The target is an acetyltransferase from Cyanobacteriota.

Target sequence: MSISSGWKSPEISQAAFVAANAVIIGSVSIAARASIWYGSVVRGDIERIEIGECTNIQDGAILHSDPGMPTILEDHVTVGHRAVIHSAYVERGSLIGIGAIVLNGVRVGTGSIIGAGAVVTKNIPPGSLVVGLPGKVIRQLTSTEITELIEHAEKYYQLALFHATNG

Starting nanobody, numbered sequentially along its chain: QWQLVESGGGLVQAGGSLRLSCTASGFTFSSFSNGWYRQTAGNEREWVAWIDRRGDVTYADSVKGRFTISRDNAKNTVYLQMNSLKPEDTAVYYCAALLLPRDYGSLDAYWGQGTPVTVSS

Co-folded model of the target and the binder:
């Protein structure tokens, strides 16, 4: 797929790992230690996508933006397998669970977990555990749980380095 | 079979105290994080207090400073000490246990049958 056909070239040189079969198009910036995993799609053709430091976009995840509504992931964010983030802002250290969907205009507060398969349509306060369709906050995370989210992202960075040298 | 059994509910006057207990049978709490939810008539179940596998705790704003959660893993029991009770604390209180996620975002929750608490004005 052509990444230069009328679009801004993605800025991916700082990434720790970008899988060969990932599709990255258009106005995309990827900060240091971030990783883009197998079969994922980061399509910044309509509006920009920003991926922060040490953030991981796991296998088959999809990021896209509508006009005027960029998708922005802060640092140490984990985007689980086959998750979809569309025109949303995900703050530092949050985890978007496997197969979860975060929709237009949503801001996911720092250190939150969006549970597997949840569909988030409203802003999420910091430190929240969210489940279901529609996503509902079912409790606050403990300080230890929030710290573990940051550590998880760091572990994914180490895994990314292994894949960059061996895959 | 896995079961959570709550006890300690009842009728108490405003300003009073109750201690709720929740005992697991058929499984061991050491692999779970645990907490309390409550449900008032006509409303959704709301979170009250949580204790994670490592013993770190967090509380809903409405109960901070009044309620204390604790756990005794040897007895497979989690407790909720409720002090300075208010009429708005009237609810059915449910114990919950969550299986620790092996992959982030996967959550299995187990619930007790509930213990009613009535706080009279």
């Amino acid at each position: 797929m052509s990444i230069s056909s009328g679009w801004k070239s993605p800025e991916i040189s700082q990434a720790a790992f970008v899988a060969a079969n990932a599709v990255i198009i258009g106005s995309v910036s990827i900060a240091a230690r971030a990783s883009i995993w197998y079969g994922s799609v980061v399509r910044g053709d309509i509006e920009r996508i920003e991926i922060g430091e040490c953030t991981n976009i796991q296998d088959g995840a999809i990021l896209h933006s509508d006009p005027g509504m960029p998708t922005i992931l802060e640092d140490h964010v984990t985007v689980g397998h086959r998750a979809v983030i569309h025109s949303a802002y995900v703050e530092r250290g949050s985890l978007i669970g496997i197969g979860a969907i975060v929709l237009n205009g949503v801001r996911v507060g720092t250190g939150s977990i969006i549970g597997a398969g949840a569909v988030v349509t409203k802003n999420i306060p910091p430190g929240s555990l969210v489940v279901g369709l529609p996503g509902k906050v079912i409790r606050q995370l403990t300080s230890t749980e929030i710290t573990e989210l940051i550590e998880h992202a760091e572990k994914y960075y180490q895994l990314a380095l292994f894949h960059a040298t061996n895959g | 079979q896995w079961q959570l059994v709550e006890s300690g509910g009842g009728l108490v006057q405003a300003g009073g105290s109750l201690r709720l207990s929740c005992t697991a049978s058929g499984f061991t709490f050491s692999s779970f994080s645990n907490g309390w939810y409550r449900q008032t008539a006509g409303n959704e179940r709301e979170w009250v207090a949580w204790i994670d596998r490592r013993g770190d705790v967090t509380y809903a704003d409405s109960v901070k400073g009044r309620f204390t959660i604790s756990r005794d893993n040897a007895k497979n029991t989690v407790y909720l000490q409720m002090n300075s009770l208010k009429p708005e604390d009237t609810a059915v209180y449910y114990c919950a246990a969550l299986l620790l996620p092996r992959d982030y975002g996967s959550l299995d929750a187990y619930w007790g049958q509930g213990t009613p608490v009535t706080v009279s004005s």

All structures and binding effects described here are computed predictions, and none is an experimental measurement.

Trial 1 takes the starting nanobody as the baseline and makes two mutations, V57T in CDR2 and L98I in CDR3. Binder V57 only grazes target T142, and binder L98 brushes target L129 and R139. The pair is predicted to be neutral, so the baseline stands. The threonine stays as peripheral as the valine, and the isoleucine has no consistent contact. Binder Y104 comes to rest against target I113, apparently with little net effect.

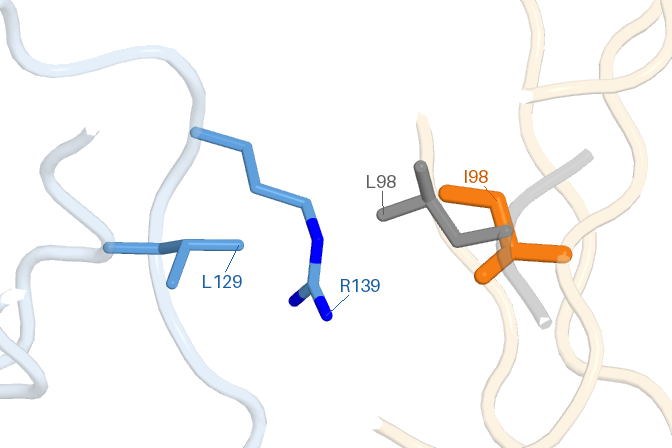
Binder mutation L98I is shown near target L129 and R139, with the old side chain gray, the new one orange and target residues blue. Here and below, any dashes link polar atoms that lie close in one sampled model; the text goes by what most predictions agree on, which may be fewer bonds.

Trial 2 makes G105Y in CDR3, where the glycine forms a backbone-to-backbone hydrogen bond with target A116. This too is predicted to be neutral and is not kept. The tyrosine only skims A116, without the hydrogen bond, and binder T58 stops packing against target Q140. Neither lost contact seems essential in this setting.

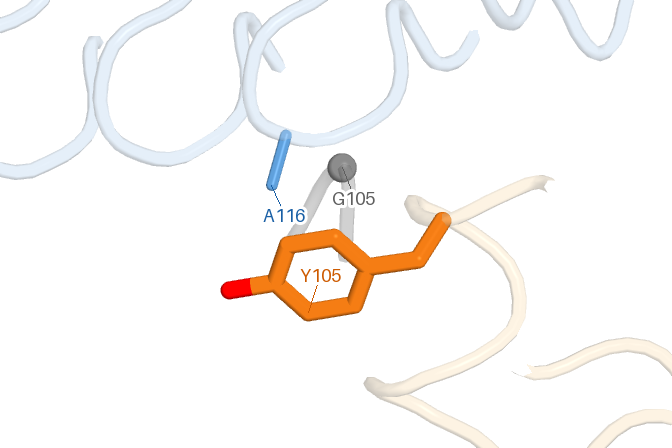
G105Y is shown beside target A116, with the old binder laid onto the new pose.

Trial 3 combines W50Y in CDR2 with S106V in CDR3. The tryptophan lies against target R139, while the serine makes slight contact with target A116. The combination is predicted to be strongly deleterious and is dropped. The variant cannot be placed reliably on the target, so its contacts are unknown. Tryptophan's broad ring may support the arginine better than tyrosine's can, or the branched valine may disturb CDR3, and the trial cannot separate these possibilities.

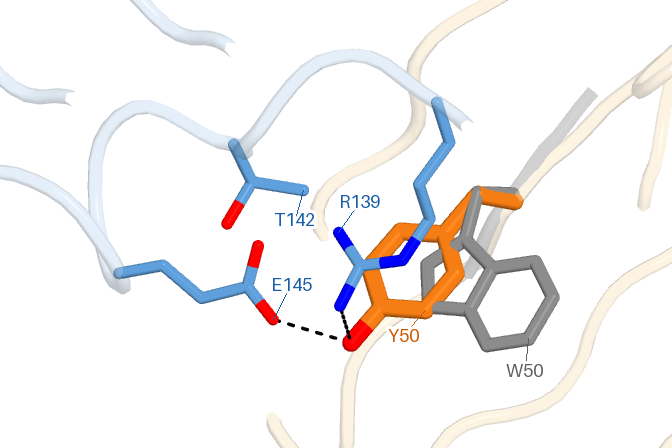
W50Y is shown with target R139, T142 and E145.

Trial 4 introduces R102L and Y104Q, both in CDR3. The arginine has no lasting contact with the target, and the tyrosine lightly touches target loop residues L95, G97 and I98. Together the mutations are predicted to be strongly beneficial, and the variant becomes the baseline. Binder L102 nestles against target L95 and the helix residues E148, L149 and H152, while Q104 just reaches target I98. Binder R53 also gains a salt bridge to target E148. Covering a partly hydrophobic patch with leucine is a plausible source of the gain, although neither mutation is tested alone.

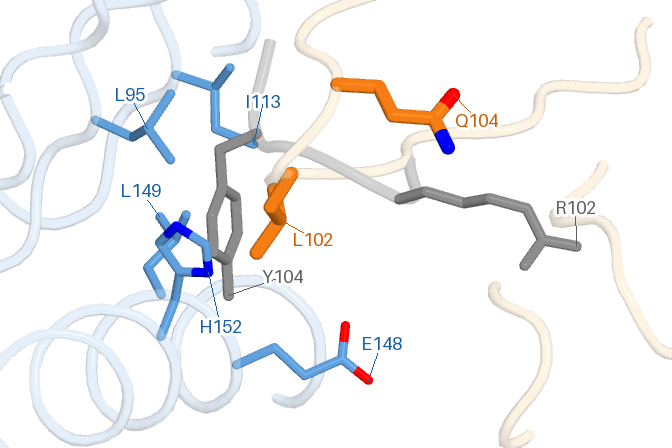
R102L and Y104Q are shown with target L95, I113, E148, L149 and H152, with the old binder laid onto the new pose.

Trial 5 pairs T58Q in CDR2 with L100V in CDR3. The threonine hydrogen-bonds to target Q140 and packs against it and T142, and the leucine rests on target I113 and L129. The predicted effect is neutral, leaving the baseline unchanged. The glutamine only brushes target Q140, L141 and T142, whereas the valine keeps both hydrophobic partners. Binder Q104 gains packing and a backbone hydrogen bond with target I98, which may offset the loss at position 58.

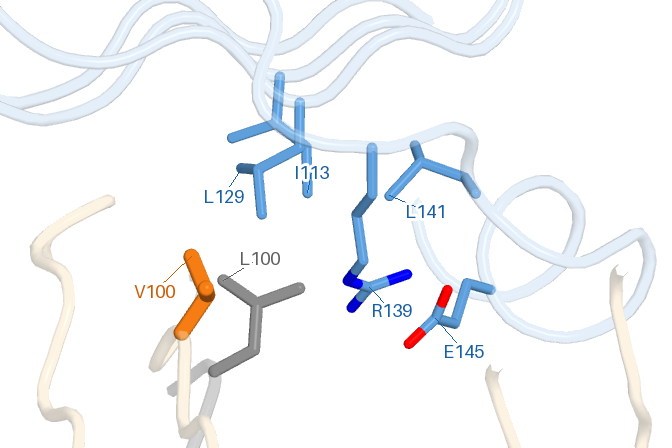
L100V is shown among target I113, L129, R139, L141 and E145.

Trial 6 makes T58R alone, replacing the same threonine that contacts target Q140 and T142. Arginine is predicted to be neutral here and is not adopted. It packs against both residues and trades the hydrogen bond to Q140 for one to the backbone of target L141. One polar contact seems able to stand in for another.

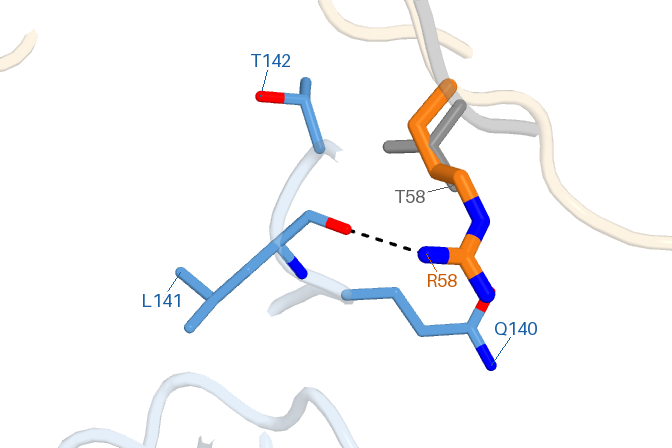
T58R is shown beside target Q140, L141 and T142.

Trial 7 tests L107Y in CDR3, where the baseline leucine sits against target V131 on a strand. The mutation is predicted to be neutral, and leucine stays. The tyrosine spreads across target L129, V131 and I138. The contacts do not explain why this wider coverage brings no advantage.

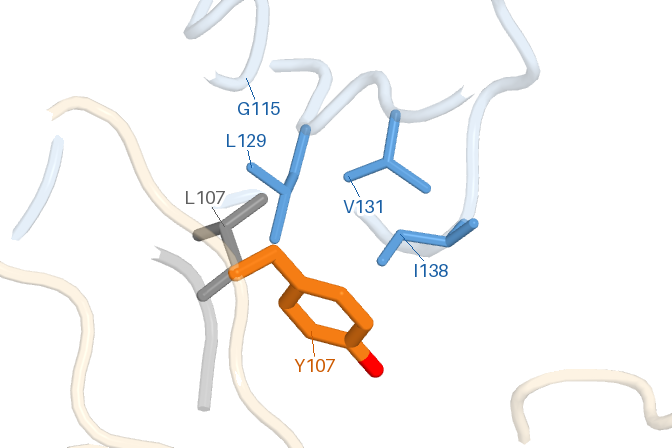
L107Y is shown with target G115, L129, V131 and I138.

Trial 8 changes CDR2 with R54Y and D56Q. The arginine leans on target T144. The aspartate packs against target T142 and T144 and hydrogen-bonds to both the backbone and side chain of T144. This pair is predicted to be deleterious, so the baseline holds. The tyrosine contacts target T144 and E148, hydrogen-bonding to the latter. The glutamine keeps T142 and bonds to target S143, but loses the bonds to T144. Because T144 lies at the start of a helix, where free backbone NH groups suit a negative charge, removing the aspartate may be the cost, though R54Y could share the responsibility.

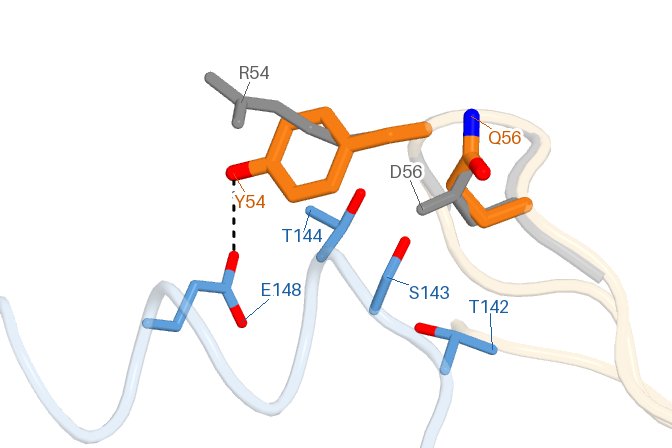
R54Y and D56Q are shown with target T142, S143, T144 and E148.

Trial 9 joins S33N in CDR1 to L98V in CDR3. Both original residues make only glancing contacts, the serine with target R139 and E145 and the leucine with target L129 and R139. The result is predicted to be strongly deleterious, and neither mutation is kept. No dependable bound structure emerges to explain it. Asparagine might crowd the interface, or valine might alter the base of CDR3, although the similarly branched isoleucine is tolerated there in trial 1.

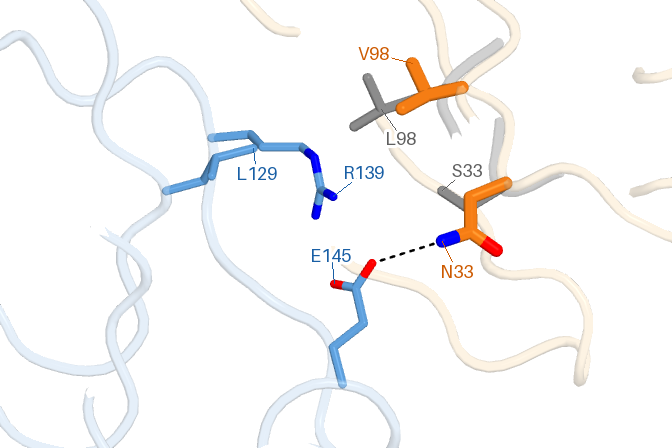
S33N and L98V are shown near target L129, R139 and E145.

Trial 10 makes R54K and L102I. The arginine contacts target T144, and the leucine fits against target L95, E148, L149 and H152. These mutations are predicted to be neutral together, and the baseline is retained. The lysine keeps T144 and adds a salt bridge to E148, while the isoleucine packs against only E148 and L149. Binder Q104 also settles against target I98, so small gains and losses may cancel.

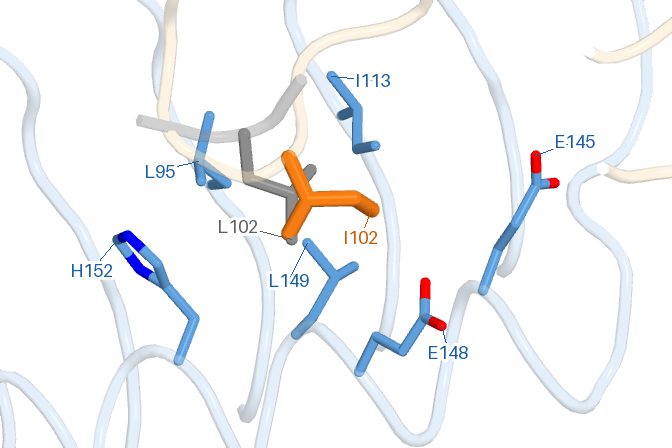
L102I is shown among target L95, I113, E145, E148, L149 and H152.

Trial 11 makes D52S in CDR2. The aspartate hydrogen-bonds to target T142 and packs against T142 and E145. On its own, this mutation is predicted to be strongly deleterious, and it is discarded. The serine retains the packing but loses the hydrogen bond, and new bonds from binder D56 to target T142 and S143 do not make up for the change. Aspartate probably has the reach and hydrogen-bond geometry to anchor CDR2 at this target loop, which the shorter serine lacks.

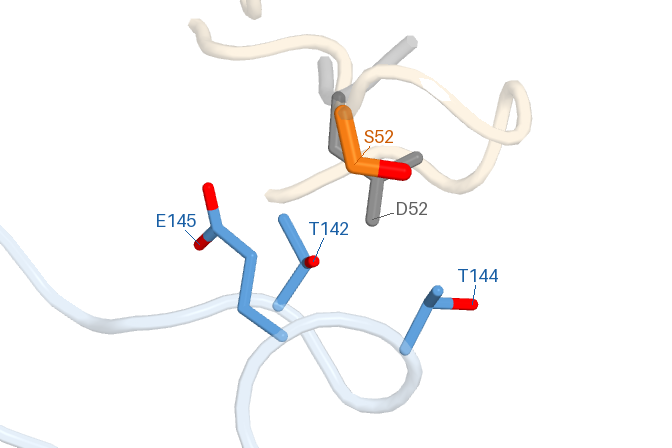
D52S is shown beside target T142, T144 and E145.

Trial 12 combines V57T with L107I. The valine grazes target T142, and the leucine rests on target V131. The pair is predicted to be beneficial, and both mutations enter the baseline. The threonine remains marginal, but the isoleucine engages target L129 as well as V131, and binder Q104 gains a backbone hydrogen bond with target I98. A compact, branched side chain may fit these hydrophobic strand residues well. Tyrosine also reaches L129 without benefit, so shape could matter more than coverage. A contribution from V57T cannot be excluded.

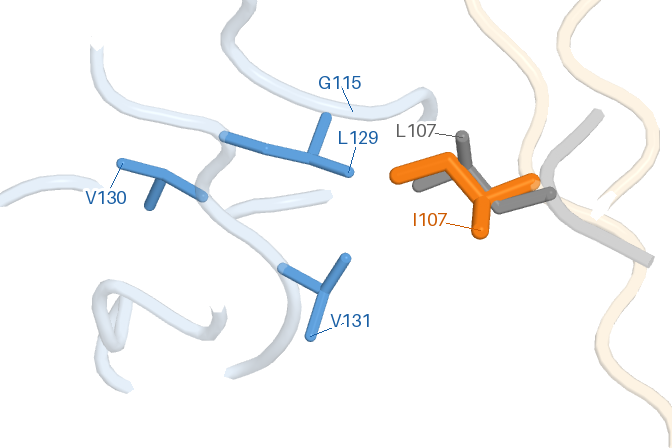
L107I is shown with target G115, L129, V130 and V131.

Trial 13 makes L102P, replacing the CDR3 leucine that lies against target L95, E148, L149 and H152. Proline is predicted to be deleterious, so leucine remains. The proline merely skims that patch, although binder D103 now packs against target H152. The likely costs are the shorter hydrophobic reach and proline's constraint on the loop backbone. This single mutation supports the idea that L102 contributes to the gain in trial 4.

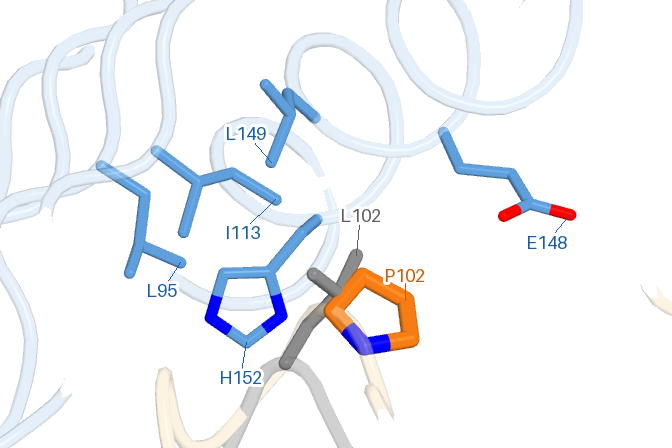
L102P is shown among target L95, I113, E148, L149 and H152.

Trial 14 makes L98Q in CDR3, where the leucine only brushes target L129 and R139. The mutation is predicted to be beneficial and joins the baseline. The glutamine hydrogen-bonds to R139. Elsewhere, binder D52 no longer sits close to the like-charged target E145, and binder D56 stops packing against target T142. An amide can accept a hydrogen bond from arginine, as the side chains of leucine, isoleucine and valine cannot, which probably explains the gain. Reduced charge repulsion may also help.

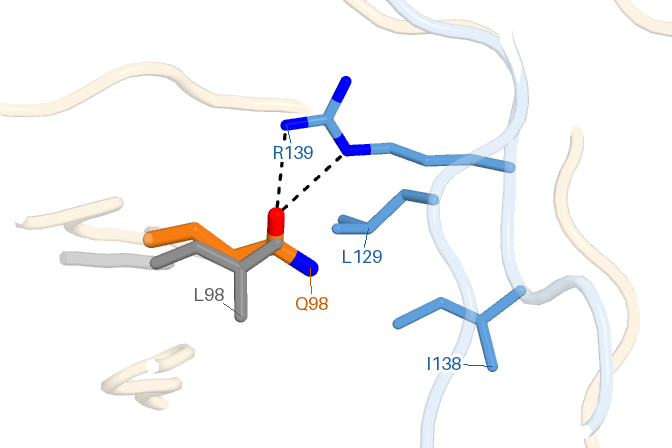
L98Q is shown beside target L129, I138 and R139.

Trial 15 pairs D52G with L100T. The aspartate packs against and hydrogen-bonds to target T142, and the leucine contacts target L129. The combined effect is predicted to be deleterious, and the baseline is unchanged. The glycine hardly reaches T142, and the threonine has no stable target contact. Binder L102 also loses its packing against target L95, E148 and L149, while binder D56 gains contacts with target T142 and S143. Losing the aspartate's bond echoes trial 11, and a polar residue at 100 may loosen CDR3, but their shares cannot be separated.

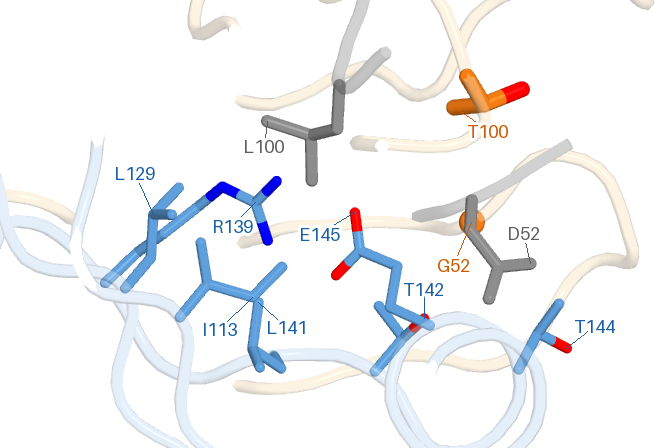
D52G and L100T are shown with target I113, L129, R139, L141, T142, T144 and E145.

The best design overall is the variant from trial 14, carrying V57T, L98Q, R102L, Y104Q and L107I. Relative to the start, this set is predicted to be strongly beneficial, and the interface is modelled with confidence.

Final sequence: QWQLVESGGGLVQAGGSLRLSCTASGFTFSSFSNGWYRQTAGNEREWVAWIDRRGDTTYADSVKGRFTISRDNAKNTVYLQMNSLKPEDTAVYYCAAQLLPLDQGSIDAYWGQGTPVTVSS

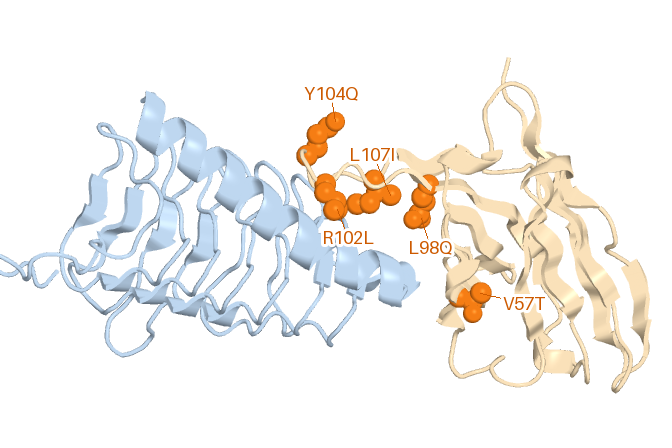
The final complex is shown with the target pale blue, the binder pale orange and the side chains that differ from the start as orange spheres.

Against this target, the predictions favor a binder with well-placed polar groups along one stretch and aliphatic side chains on the neighboring hydrophobic patches. On the polar side, they favor aspartate at binder position 52 for target T142, probably aspartate at 56 for the helix start at target T144, and glutamine at 98 for target R139. Binder W47 and W50 also pack against R139, Y37 bonds to the backbone of target I138, and E44 forms a salt bridge with target K136, though none of these is tested alone.

In CDR3, the favored design places L102 against target L95, E148, L149 and H152, L100 against target L129, and I107 across target L129 and V131, with Q104 bonding through its backbone to target I98. Positions 58 and 105 tolerate quite different side chains, and valine at 100 and isoleucine at 102 each appear in neutral pairs. The predictions argue most directly against shortening D52 or putting proline at 102. They also disfavor W50Y with S106V, S33N with L98V, R54Y with D56Q, and D52G with L100T, where the evidence applies to each pair as a whole.